# Reshaping a nanobody against a putative pre-16S rRNA nuclease

The target was a putative pre-16S rRNA nuclease from Candidatus Falkowbacteria, possibly a single domain of it.

Target sequence: MNYLGIDWGQSKIGFALGTSEMKISSPILILSYKNLSELAKSIQKLIDDEKIDELIIGQPKTLAGEENLHKNFEEFLNWIKQFGKLVHLEDERMSTKYAESMKKEFKGYKKVGDDDIAAAAILQSYFERL

Starting nanobody: QVQLVESGGGLVQAGGSLRLSCAASGATISDYGMTWFRQAPGKEREFVAAVNADGSSTTYLPSVKGRFTISRDNAKNTVYLQMSSLKPEDTAVYYCGGSLADIIRSERYAAYWGQGTQVTVSS

The predicted pose of the binder on its target:
Amino acid sequence: MNYLGIDWGQSKIGFALGTSEMKISSPILILSYKNLSELAKSIQKLIDDEKIDELIIGQPKTLAGEENLHKNFEEFLNWIKQFGKLVHLEDERMSTKYAESMKKEFKGYKKVGDDDIAAAAILQSYFERL
Amino acid sequence: QVQLVESGGGLVQAGGSLRLSCAASGATISDYGMTWFRQAPGKEREFVAAVNADGSSTTYLPSVKGRFTISRDNAKNTVYLQMSSLKPEDTAVYYCGGSLADIIRSERYAAYWGQGTQVTVSS
């Protein structure tokens, strides 16, 4: 099965790719947007080209006191369902081993600016629970 | 018809410097994230450095961070890779690519590619 890891942000979305056979995630790209409709063609093409079966989406870390962030994330979740793929939510705090490996290999990347590396960590955490 | 043309490669001694250029025609790069990849003999193409469309974000392969600097000049429709403290392992064909994505990690997501420029670092 082919999996698309997703790190949602309010202006950028990071993407990662992996397979159930290999269980190794790789960061692949970051898309910027002002409104979600801008991304529809890009996400559909990515799903089609990579033959994606399921989406693994990271939950934002803190929703308490950030009601606009929570609302915007729920809007994103509802919006992404149009692509007809099963969606799994992943708490990105689940994989410390992969996070340490990514920090070691990608030392020097901006801590918050590499959304596709964050997506890869999310997807790798999911693989570790399979 | 969009074309990307890399230049500035050549033979250089270890510790030396080169500046690669990627000149675009047929499209304005101001709308594109720009990425350098490289391919050493017998190896797969690997990500080197990327800069987003407005130049506000850059990212680098960890082994080149601190030695290479990617930059863009949208008025000249050109992106650059300044390479310093070059090592023999930097020997490769260097390619630039353009994408509507901010950052791409694989050449398969580039909308446009150049033909490449050879960099050879002698010990």

The site centred on an exposed stretch of target strand from Pro27 to Ser32, with Lys12 nearby and helices contributing Leu46, Glu50, Asp116 and Ile117. Residues are numbered sequentially along each chain, not by an antibody scheme. All structures and binding effects here were model predictions, and experiments might show otherwise.

Each candidate was built from the working design, the best found up to that point, and compared with it.

## CDR3 and its neighbours in CDR2

In silico, the R108G and Y109M candidate's affinity fell far below the working design's. In the binder's CDR3 loop, Arg108 had formed a salt bridge with target Glu50, while Tyr109 hydrogen-bonded to that glutamate and packed against Ile28, Leu29 and Leu46. Neither replacement offered comparable polar chemistry, and no reliable binding mode emerged, though the changes could not be judged separately.

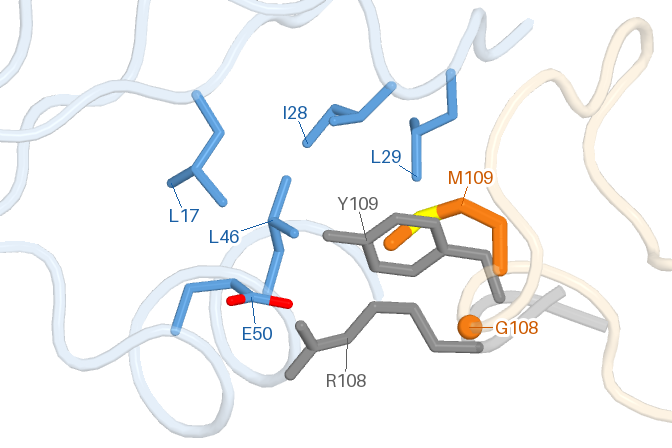
Y109M and R108G, overlaid on the earlier pose near target Ile28, Leu29 and Glu50, with old side chains gray, new ones orange and target residues blue. Throughout, dashed lines are the polar contacts of just the one model drawn; a bond that most other predictions lack is treated as absent in the text.

With A101M and R108Q, predicted affinity decreased sharply. Binder Ala101 had only grazed target Leu29, Ile30 and Leu31. Methionine added bulk there, while glutamine removed the charge facing Glu50. Either could explain why the model found no convincing complex.

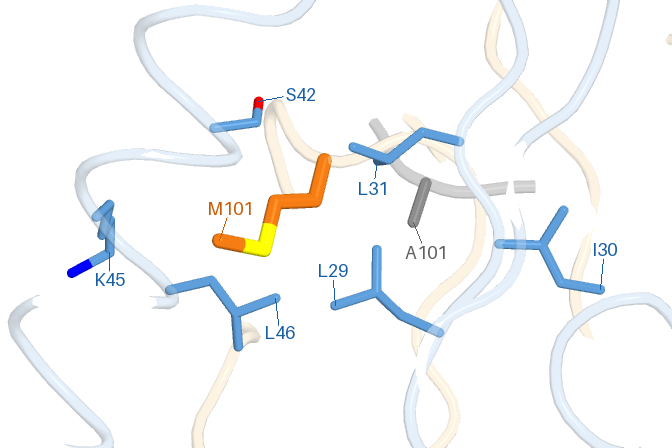
A101M beside target Leu29, Ile30 and Leu31.

Introducing T59L and I103V brought a steep decline in modelled binding. Thr59, in the binder's CDR2, had brushed the target's Tyr109 and Asp114. Binder Ile103 had packed on target Ile30 and shared a backbone hydrogen bond with it. The candidate's placement was uncertain, leaving the responsible change unclear.

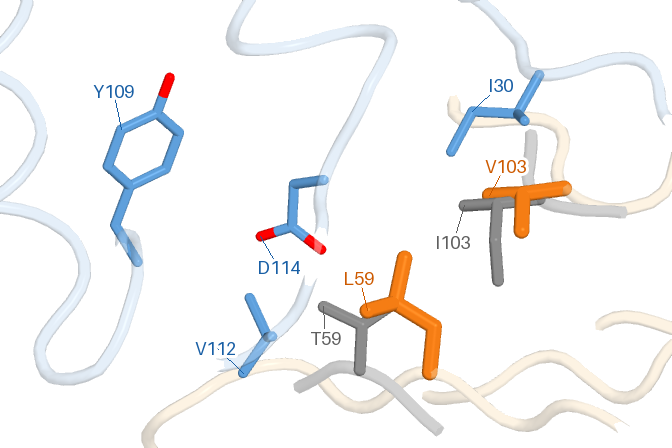
I103V and T59L with target Ile30, Tyr109 and Asp114.

Together, S56R, R108K and Y109L probably left the binder holding the target far less tightly. Ser56 in CDR2 had no lasting target contact. Lysine kept the charge at binder position 108 but lacked arginine's broad guanidinium group, and leucine could not hydrogen-bond to target Glu50. Keeping that charge was not enough for a dependable pose in this combination.

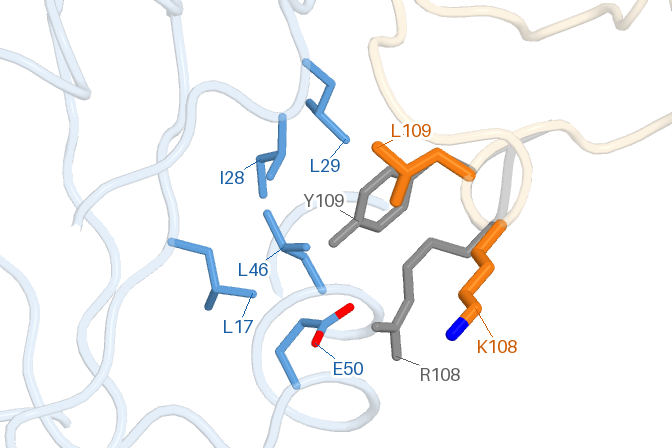
Y109L and R108K, overlaid on the earlier pose near target Leu29, Leu46 and Glu50.

In silico, the N52L candidate's affinity also dropped far below the working design's. Asn52 in CDR2 had made only glancing contact with target Lys12, yet with leucine there the complex could not be placed reliably. So faint a contact did not explain the loss.

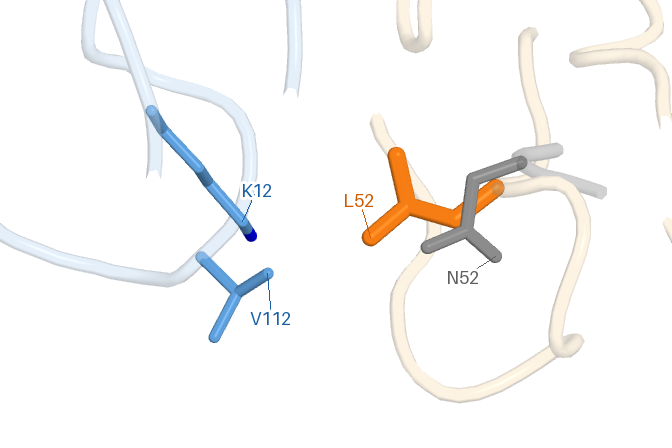
N52L near target Lys12 and Val112.

## Along the target's exposed strand

With I103V alone, predicted affinity increased, and this candidate became the working design. Valine kept the backbone hydrogen bond and packing with target Ile30, while binder Tyr109 lost its contact with target Leu46. These contacts gave no clear reason for the gain. The result did suggest that the earlier paired loss came from T59L or from the combination.

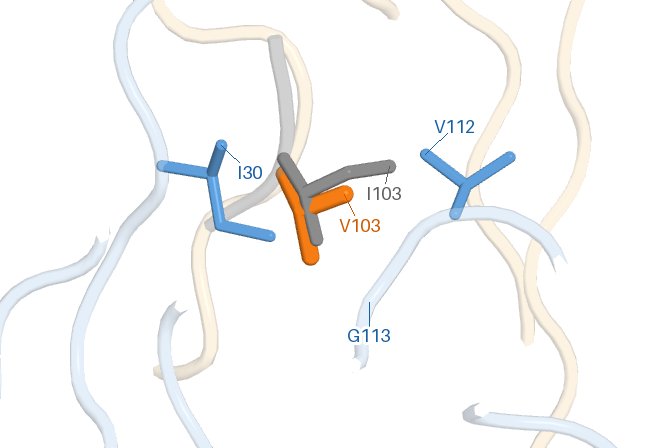
I103V beside target Ile30, Val112 and Gly113.

Introducing Y109F produced a large decline in computed binding, with no trustworthy pose. Binder Tyr109 had packed on target Ile28 and Leu29 and hydrogen-bonded to Glu50. Phenylalanine differs only by the missing hydroxyl, so a bulky ring here may have needed that polar anchor.

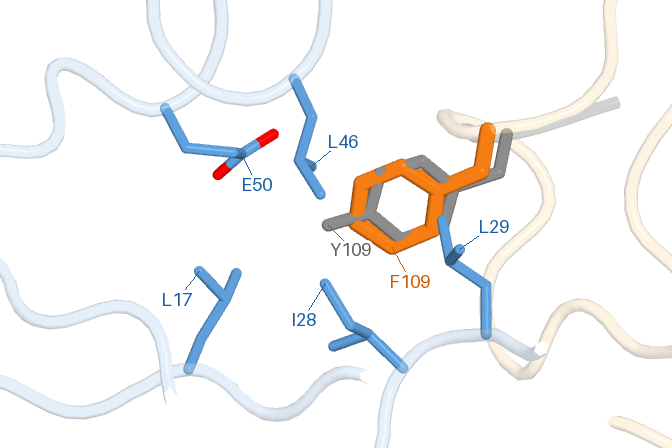
Y109F among target Ile28, Leu29, Leu46 and Glu50.

The pair S99G and Y109V probably left the binder gripping the target much more tightly, and both were carried forward. Binder position 99 made no persistent contact before or after. Val109 gave up the hydrogen bond to target Glu50 but still packed on Ile28 and Leu29. Binder Ser106 gained packing and a backbone hydrogen bond with target Ile28, and binder Arg105 gained packing on target Ile117. A flexible glycine and a compact valine may have let CDR3 settle along the strand, though neither was tested alone.

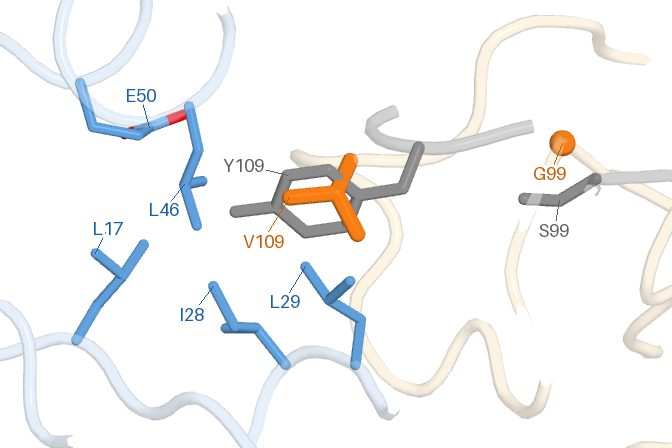
Y109V and S99G, with target Ile28, Leu29 and Glu50.

In silico, the D102L candidate's affinity was far weaker than the working design's. Binder Asp102 had formed a salt bridge with target Lys12 and a hydrogen bond with Ser32, besides packing and pairing backbones with Ile30. Leucine gave no credible binding mode, perhaps because a purely hydrocarbon side chain suited these polar surroundings poorly.

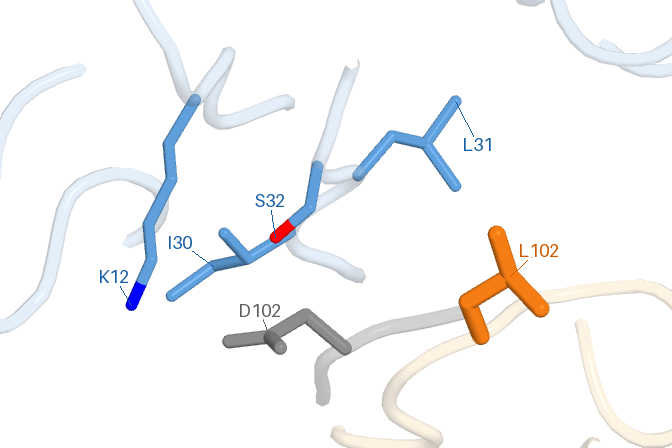
D102L, overlaid on the earlier pose near target Lys12, Ile30 and Ser32.

With L100D, predicted affinity was maintained, and the working design stayed as it was. Leucine and aspartate alike only skimmed target Leu31. Such indifference to a new charge suggested that this CDR3 side chain lay at the margin of the interface.

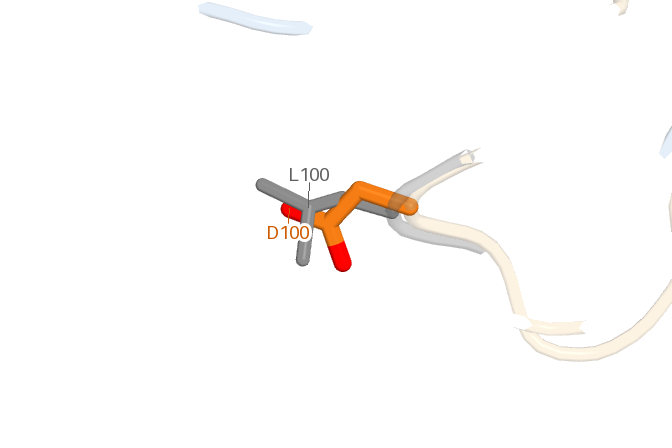
L100D, with no target residue close enough to be drawn.

## The strand and its charged flanks

Introducing R105I caused a severe decline in modelled binding. Binder Arg105 had packed against target Pro27, Ile28, Asp116 and Ile117, paired backbones with Ile28 and formed a salt bridge with Asp116. Isoleucine lacked both the reach and the charge, a likely reason that no reliable complex was found.

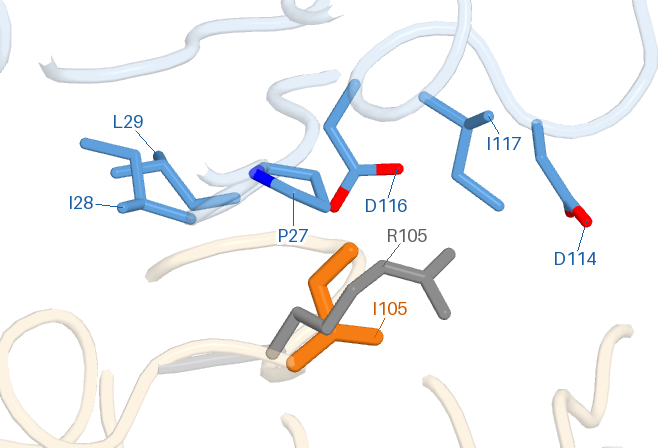
R105I, overlaid on the earlier pose near target Pro27, Ile28, Asp116 and Ile117.

R108Y probably left the binder far less tightly bound, and its pose was unresolved. Tyrosine could not reproduce the salt bridge from binder Arg108 to target Glu50. As the only change made, it directly supported a role for this arginine, which the earlier combinations could only suggest.

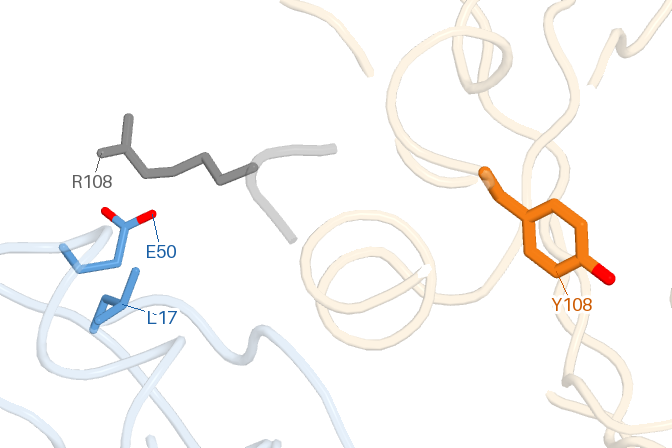
R108Y, overlaid on the earlier pose near target Leu17 and Glu50.

In silico, combining V103D, S106Y and V109F put affinity far below the working design's. Aspartate brought a charge where binder Val103 had packed on target Ile30. Large rings replaced Ser106, which had lain against target Ile28, and Val109, which had touched Ile28 and Leu29. Any of these could have disturbed the fit, and no convincing pose remained.

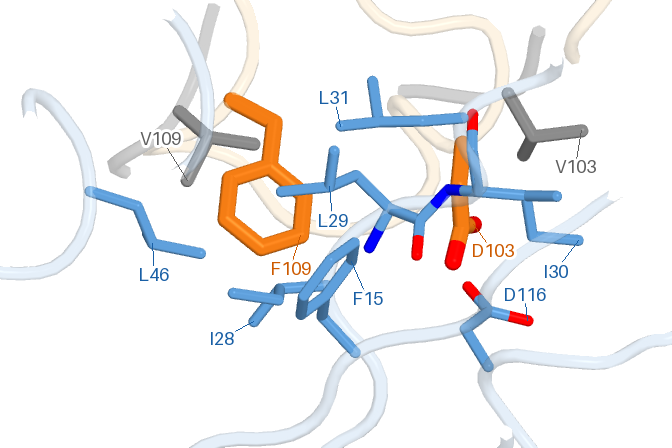
V109F and V103D, overlaid on the earlier pose near target Ile28, Leu29 and Ile30.

With L100D, D102Y and V103I together, predicted affinity increased, and all three entered the working design. Binder Tyr102 lost aspartate's salt bridge to target Lys12 and hydrogen bond to Ser32. It packed across Lys12, Ile30, Leu31 and Ser32 instead, keeping the backbone bond to Ile30. Binder Asp100 still only grazed Leu31, and Ile103 kept valine's contacts. Since L100D had been neutral and V103I reversed an earlier gain, the tyrosine's broader packing was a plausible cause, but it was never isolated.

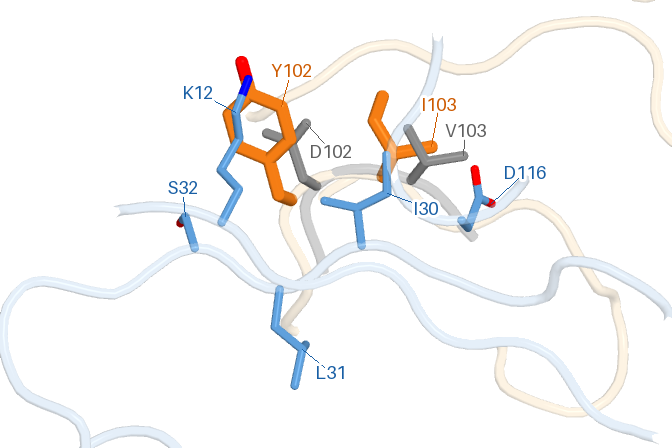
D102Y and V103I with target Lys12, Ile30, Leu31 and Ser32.

Introducing A101L and R105V gave a large decline in computed binding and no dependable pose, so the working design was kept. Leucine enlarged a binder residue that had only brushed target Leu29, Ile30 and Leu31. Valine removed the long Arg105 side chain, which by then formed salt bridges with target Asp114 and Asp116. The result echoed R105I, although A101L may have contributed.

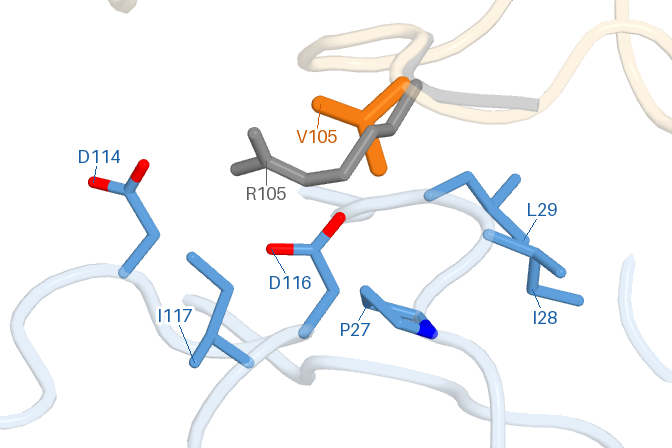
R105V, overlaid on the earlier pose near target Pro27, Asp114, Asp116 and Ile117.

## The whole interface

The best design carried S99G, L100D, D102Y and Y109V, with position 103 back at isoleucine. It was predicted to bind far better than the starting nanobody, and its interface was modelled with confidence.

Final sequence: QVQLVESGGGLVQAGGSLRLSCAASGATISDYGMTWFRQAPGKEREFVAAVNADGSSTTYLPSVKGRFTISRDNAKNTVYLQMSSLKPEDTAVYYCGGGDAYIIRSERVAAYWGQGTQVTVSS

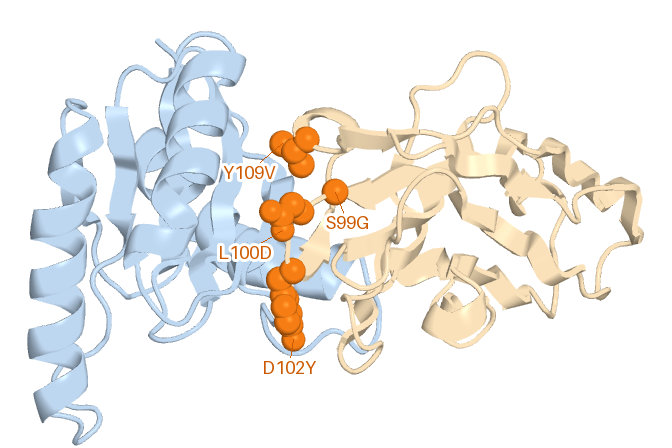
The final complex, with the target pale blue, the binder pale orange and side chains that differ from the start as orange spheres.

## What the target wants from a binder

The predictions favored a CDR3 lying along the target strand, with the backbones of binder residues 102 and 103 bonded to Ile30 and those of 105 and 106 bonded to Ile28. Arginines at 105 and 108 met the acidic flanks, the former at target Asp114 and Asp116 and the latter at Glu50.

For packing, the models favored isoleucine or valine at binder position 103, and valine at 109 together with glycine at 99. Position 102 accepted aspartate or, in the best design, tyrosine, both of which carry a polar group. That design also kept a small serine at 106 and Thr59, which hydrogen-bonded to target Asp114. Position 100 tolerated leucine or aspartate.

The predictions argued against replacing either arginine, and against leucine at binder positions 52 or 102 or phenylalanine at 109. Larger residues at 101 and 106, leucine at 59 and aspartate at 103 also looked risky, though they appeared only alongside other changes.